Researcher: The target is an HPt domain-containing protein from Rhodobacterales.

Target sequence: MTALTKHVDIAIRGVRDRFLDRLGERCLEIETLMLAVDDRRPEQRLIKEIAMRAHKTAGISPTLGFKDLGEIALRVESRLSDYVSAGDWPACRQMIEELLDQMEAALDQTL

Starting minibinder sequence: NFVRRFSFKGPTKEDADDLITALKKVEDSKEIKFKVVLENGEVKIMSVKEAIDYLISLRKKLANQ

Backbone model:
Amino acid sequence: MTALTKHVDIAIRGVRDRFLDRLGERCLEIETLMLAVDDRRPEQRLIKEIAMRAHKTAGISPTLGFKDLGEIALRVESRLSDYVSAGDWPACRQMIEELLDQMEAALDQTL
Amino acid sequence: NFVRRFSFKGPTKEDADDLITALKKVEDSKEIKFKVVLENGEVKIMSVKEAIDYLISLRKKLANQ
């Protein structure tokens, strides 16, 4: 009886831990992609790669208790989907940096 | 008696597989319910087995992409 709520929590913690492992890899990938972007002429290909990773970050973040992370990830995905020209890039960069901050915050939480 | 909120807006294949495996450990519970937010924004109350079936259907769609 006592195990039912505990059992769900234990099972979800495993999912949360693996999500965080993948999040760490994704954070590094986004940082690498950001470094590859030429701020004077941002390549659409690289922007799409960042947007895809924001999409994947949003996925089950709220289910695992990472509400703020999920929110910024959806905003970044939406903003990058609306990307039109190099003039848009500084605003996109700022939002991506906010996403990276939230990813780091989630990774810094206790095990 | 216990209701958890789940959001499945675009899970990755790996996250879906992890959730399926985790929920199967408690799939026989009649007391656990989930408030699931569907991709269309609709909210449904699901048993553990129903949530697993839903995740499997989402996982199947991801395998085709």

Modeller: The structures and binding effects are all computed rather than measured, so they may be mistaken.

Researcher: Is the binder mutation D15Y predicted to strengthen or weaken the complex?

Modeller: It is predicted to weaken it. D15, in the binder's first helix, forms a salt bridge with target R22 and rests against target I60. Tyrosine removes the negative charge and adds bulk, which probably suits that arginine less well, though the variant cannot be placed reliably. The starting design remains the reference.

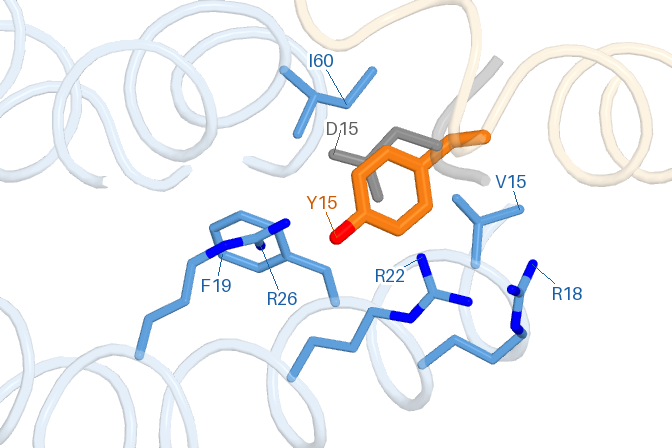
Binder D15Y near target V15, R18, R22 and I60, with the old side chain gray, the new one orange and target residues blue. These views use one predicted model apiece and draw its polar contacts as dashes; the text goes by what most predictions agree on, which may be fewer bonds.

Researcher: What is the expected binding outcome of S29F?

Modeller: Probably improved binding. The serine, in a binder loop, only grazes target L4, whereas phenylalanine lies against target H7. An aromatic ring plausibly covers more of this helical surface than a small polar side chain can. S29F is carried into the reference.

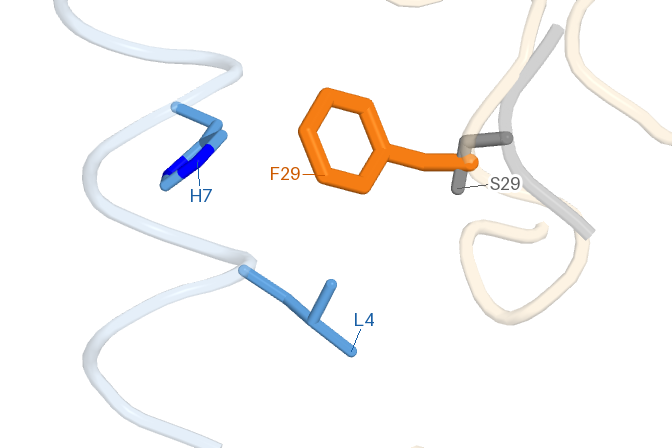
Binder S29F with target L4 and H7.

Researcher: For V26I, which way does predicted binding move?

Modeller: Upward, and this design becomes the reference. Valine in the binder's first helix contacts target H7, while isoleucine settles against target V8 and A11. Its extra carbon may fill that nonpolar patch better, even though binder A22 loses contact with target I12.

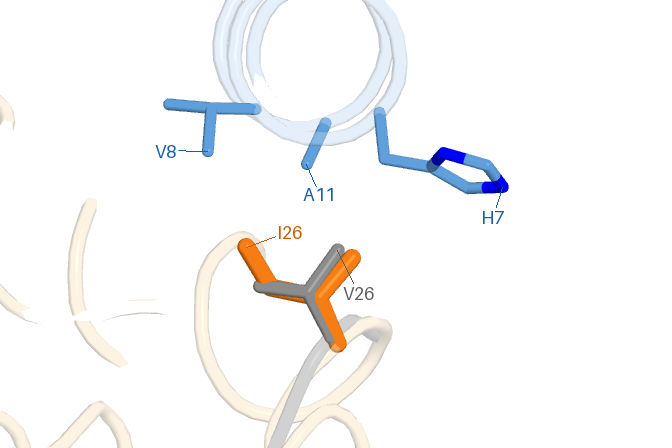
Binder V26I with target H7, V8 and A11.

Researcher: If F8Y were built, would it be expected to beat the reference?

Modeller: Probably not; it is predicted to fall far short. F8, on the binder's first strand, lightly brushes target G59 and T63. Tyrosine adds only a hydroxyl, yet no dependable bound arrangement emerges. The site may lack room for that group, or a hydrogen-bonding partner for it.

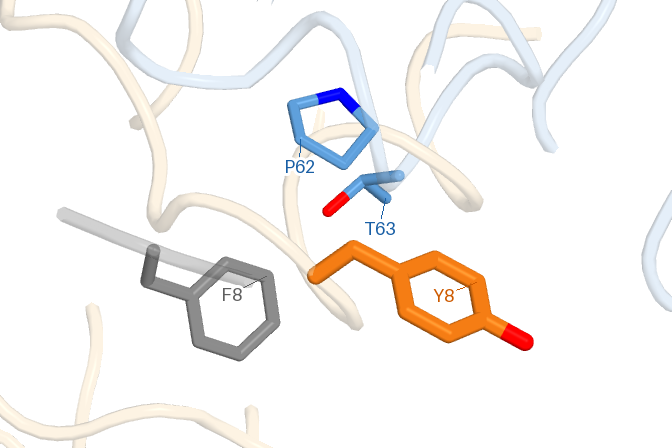
Binder F8Y laid onto the earlier design's pose, with target P62 and T63.

Researcher: Does F6M strengthen or weaken the modelled complex?

Modeller: It does neither, so the reference keeps F6. On the binder's first strand, methionine leans on target T63 as phenylalanine does, suggesting that a flexible hydrophobic chain can stand in for the ring. Binder E31 loses contact with target L4 at no evident cost.

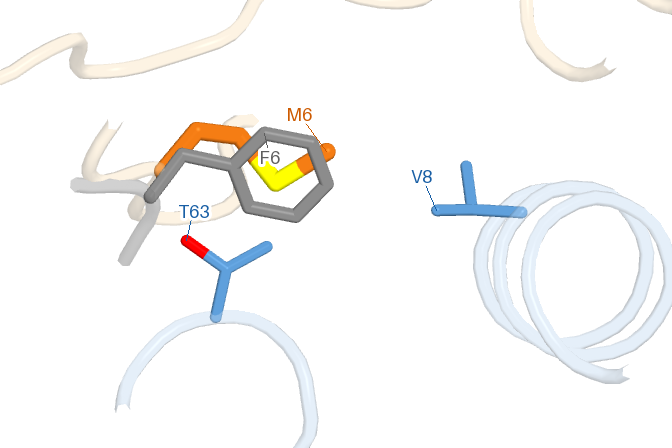
Binder F6M with target V8 and T63.

Researcher: What should we expect from K9R+V37T?

Modeller: Better predicted binding, and both mutations join the reference. In the loop after the binder's first strand, lysine rests on target L74, while arginine just skims target G59. Binder position 37, on the second strand, has no lasting target contact either way. Binder R4 gains a hydrogen bond to the backbone of target T63, which may help, but neither mutation can be credited individually.

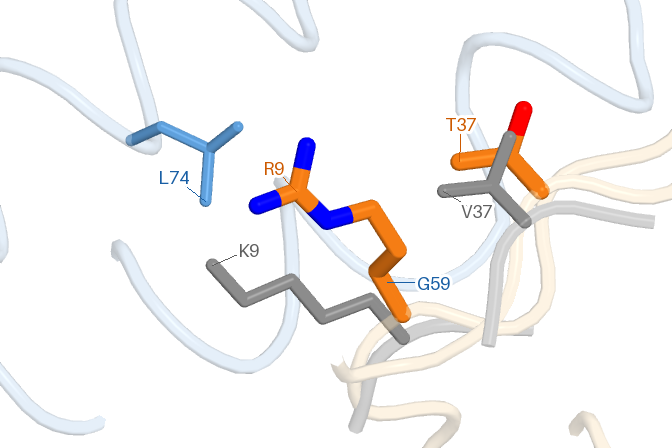
Binder K9R+V37T with target G59 and L74.

Researcher: In which direction, if any, does G10N shift computed binding?

Modeller: Downward, so the reference is unchanged. This binder loop glycine sits at the edge of contact with target H55 and G59, and asparagine makes fuller contact with H55. Glycine allows backbone shapes that larger residues find harder to adopt, but the contacts themselves do not explain the decline.

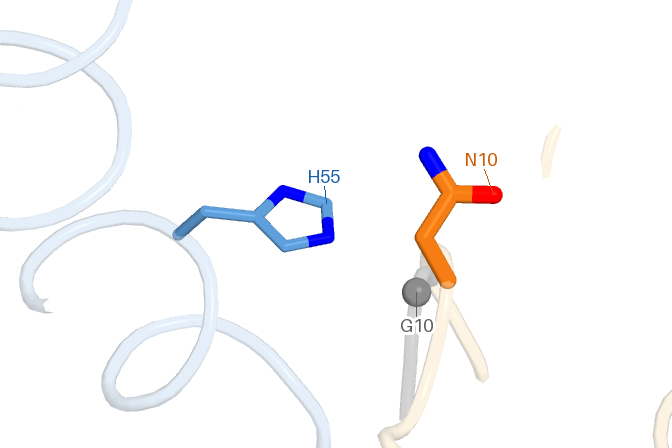
Binder G10N with target H55.

Researcher: Would an L38K design be expected to outdo the reference?

Modeller: Probably not; they are predicted to be even, and L38 stays. Neither side chain on the binder's second strand steadily engages the target. The hydrogen bond from binder R4 to the backbone of target T63 disappears, which suggests that this bond is not decisive.

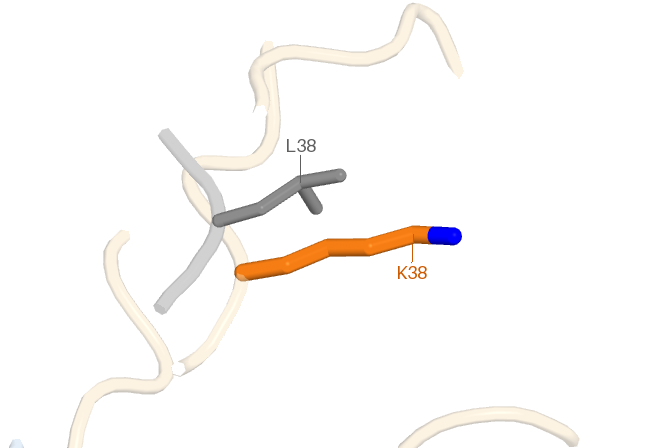
Binder L38K, with no target residue close enough to draw.

Researcher: Does F6R+F29Y make the predicted complex stronger or weaker?

Modeller: Much weaker. In the reference, binder F6 lies against target T63 and binder F29 against target H7; where their replacements would sit is uncertain. Putting a charge at a strand position that accepts phenylalanine or methionine is a plausible cause, but the tyrosine's added hydroxyl could also contribute. Neither is kept.

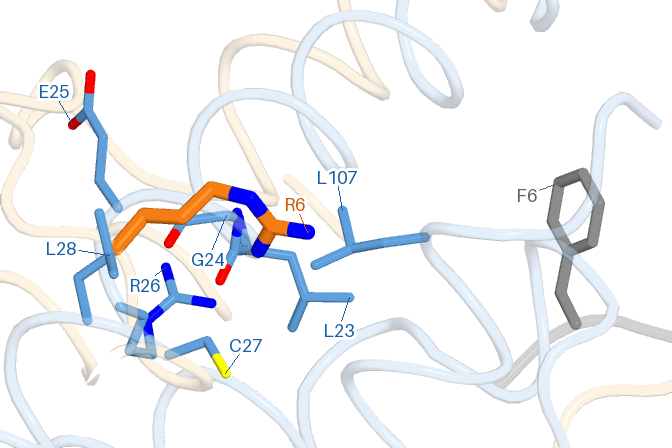
Binder F6R laid onto the earlier design's pose, with target L23 through L28 and L107.

Researcher: What binding outcome is expected for D18H?

Modeller: Probably greatly diminished binding. D18, in the binder's first helix, nestles against target V15 and R18 and forms salt bridges with target R18 and R22. Histidine is larger and mostly neutral, so it presumably cannot replace that attraction. The variant has no convincing placement on the target, and the reference keeps the aspartate.

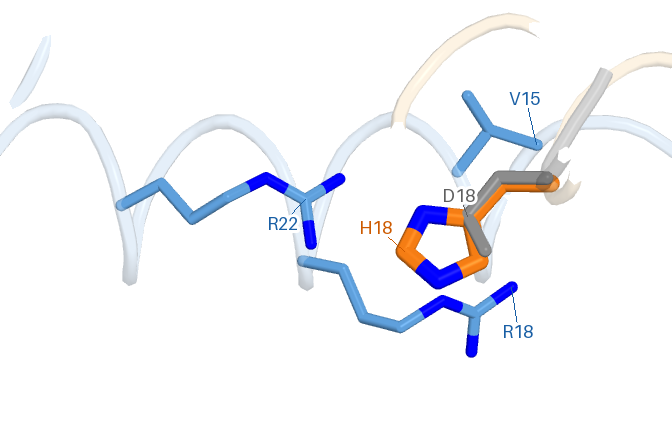
Binder D18H laid onto the earlier design's pose, with target V15, R18 and R22.

Researcher: Does D28K move predicted binding up or down?

Modeller: There is no real movement, and the reference stands. Neither aspartate nor lysine at this binder loop position holds a contact with the target, which probably explains why even a charge reversal is tolerated.

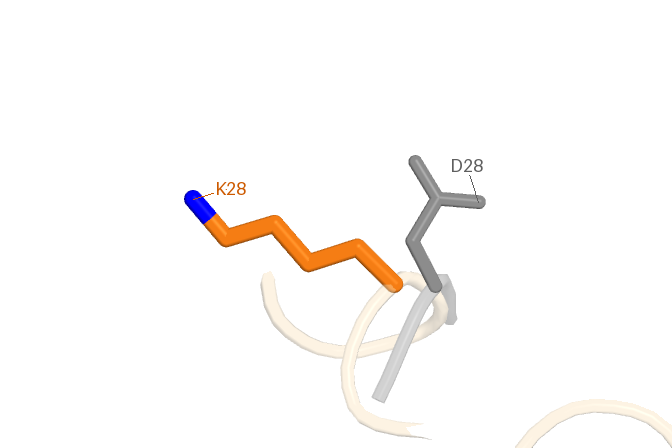
Binder D28K, with no target residue near enough to show.

Researcher: Assuming R5L+G10N+F29S were built, would it be predicted to bind better than the reference?

Modeller: Most likely, yes, and it becomes the new reference. On the binder's first strand, R5L gives up a glancing contact with target T63. Binder N10 again lies against target H55, which glycine only brushes, and the return to S29 leaves just a faint touch on target H7.

Elsewhere, binder S7 gains a backbone-to-backbone hydrogen bond with target T63, binder F8 settles on target I60, and binder R4 meets target T5. In exchange, binder V3 leaves target L4, binder S7 leaves target P62, and binder R4 loses its hydrogen bond to target T63. The strand may be better seated overall. Since G10N alone fares worse and S29F earlier fares better, either R5L or the combination could be responsible; no design separates them.

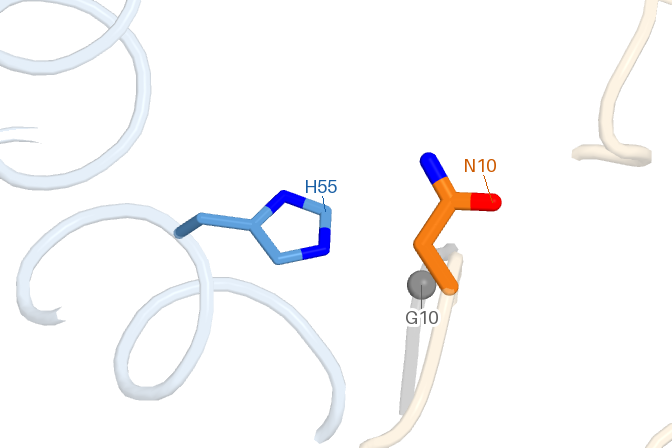
Binder G10N with target H55.

Researcher: Is F8W expected to strengthen or weaken the complex?

Modeller: The prediction is a much weaker complex. Binder F8 rests on target I60, but tryptophan only skims target G59, I60 and T63. Binder S7 loses its backbone-to-backbone bond with target T63, and binder R4 and F6 come away from target T5 and V8, respectively. The larger ring seems to unseat the strand, and renewed contact between binder E31 and target L4 does not compensate. F8 stays.

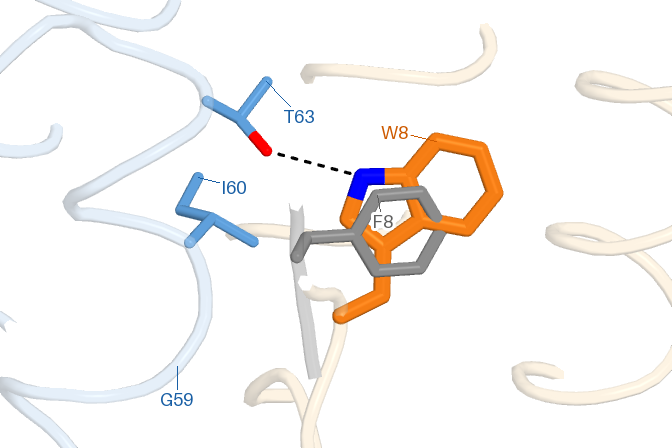
Binder F8W with target G59, I60 and T63.

Researcher: What is the predicted result of F8L+D15R+D18I?

Modeller: Probably a large loss of binding. The design replaces the binder's ring on target I60 and the aspartates that pair with target R18 and R22, and its bound position is unresolved. Binder R15 would bring a positive charge toward those arginines, while binder I18 offers them no countercharge. Repulsion is a reasonable inference, though the leucine's share is unknown. None is carried forward.

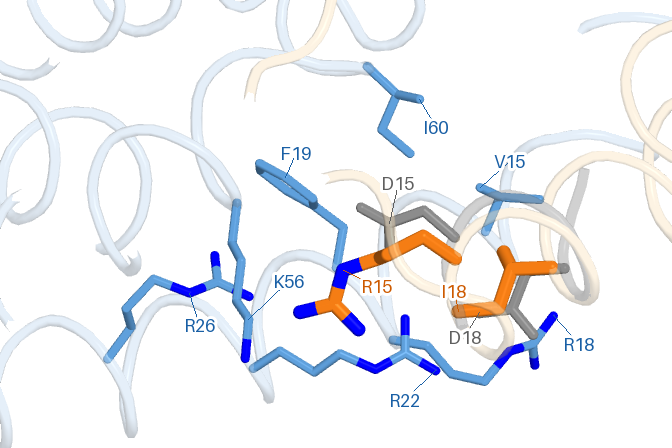
Binder D15R+D18I laid onto the earlier design's pose, with target V15, R18, R22 and I60.

Researcher: For E27K+L38K+S57E, what is the direction of any modelled change in binding?

Modeller: There is none to speak of, so the reference holds. These binder positions lie in a loop, the second strand and the second helix, respectively. None keeps up a target contact before or after mutation, so their charges probably matter little to the interface.

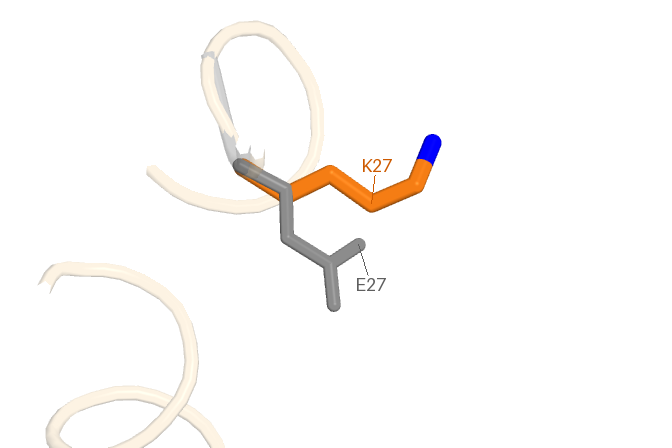
Binder E27K, with no target residue within drawing range.

Researcher: Would F6H+F8R be expected to surpass the reference?

Modeller: Probably not; its predicted binding is far poorer. Binder F6 covers target V8 and T63, and binder F8 covers target I60. With histidine and arginine there, no trustworthy arrangement emerges. Burying polar or charged groups against largely nonpolar surface is usually costly, which may explain the result without telling us which mutation matters more. Both phenylalanines remain.

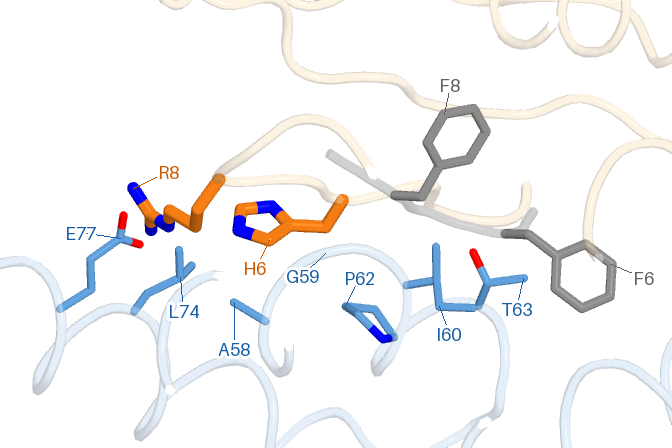
Binder F6H+F8R laid onto the earlier design's pose, with target G59, I60, P62 and T63.

Researcher: Does T12D+E14Q+I26F tighten or loosen the predicted complex?

Modeller: It is predicted to loosen it greatly. Binder loop position 12 still contacts target K56, and binder helix position 14 still contacts target R22. Binder F26 keeps the contacts I26 now has with target H7, V8 and A11 and adds target L4. Binder A22 and I32 also gain contact with target A11 and L4, respectively. These gains do not explain the outcome. Crowding by the ring or the loss of a negative charge near target R22 could contribute, but neither is isolated.

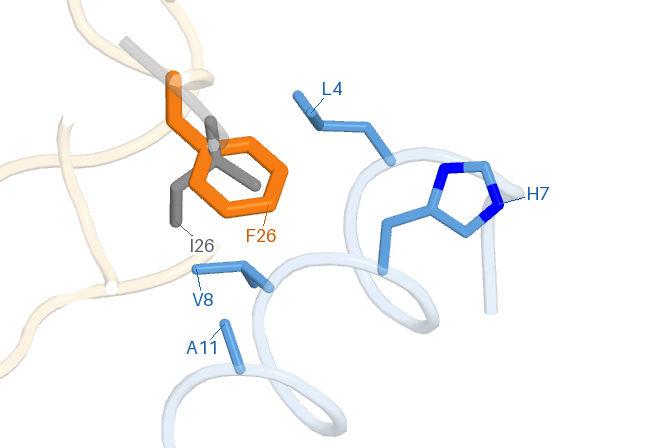
Binder I26F with target L4, H7, V8 and A11.

Researcher: Which design comes out best overall?

Modeller: The one carrying R5L+K9R+G10N+V26I+V37T, with binder position 29 back at its original serine. It is predicted to bind far better than the start, and its interface is modelled with confidence.

Final sequence: NFVRLFSFRNPTKEDADDLITALKKIEDSKEIKFKVTLENGEVKIMSVKEAIDYLISLRKKLANQ

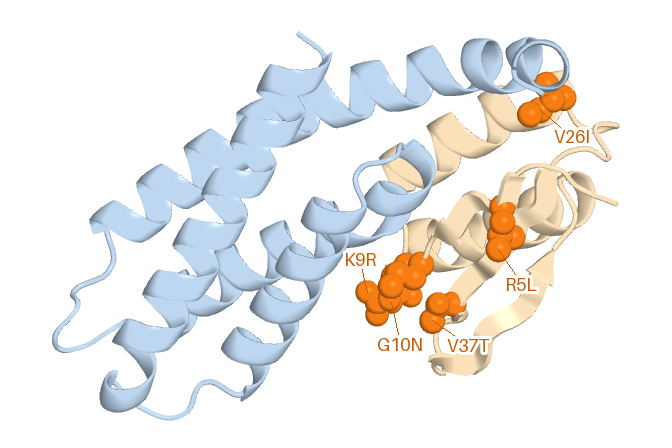
The whole final complex, with the target pale blue, the binder pale orange and side chains that differ from the start as orange spheres.

Researcher: What does this target want from a binder?

Modeller: The predictions favor a first helix that is acidic at one end and nonpolar further along. Binder D15 and D18 pair with target R22, and D18 also with target R18. Binder L19, A22 and I26 cover target V15, I12 and the H7, V8 and A11 patch, with isoleucine preferred to valine at position 26.

They also favor a closely seated first strand. Binder R4 forms a salt bridge with target D9, and binder S7 and the adjoining loop's R9 bond backbone to backbone with target T63 and G59. Binder position 6 suits a hydrophobic side chain, either phenylalanine or methionine, while position 8 does best with phenylalanine. Binder L5, R9, N10 and T37 have support only in combinations.

The predictions argue against enlarging binder F8, removing the aspartates facing the target's arginines and, less certainly, making position 6 polar or charged. Charge changes at binder positions 27, 28, 38 and 57 offer little, and added contacts alone do not ensure better predicted binding.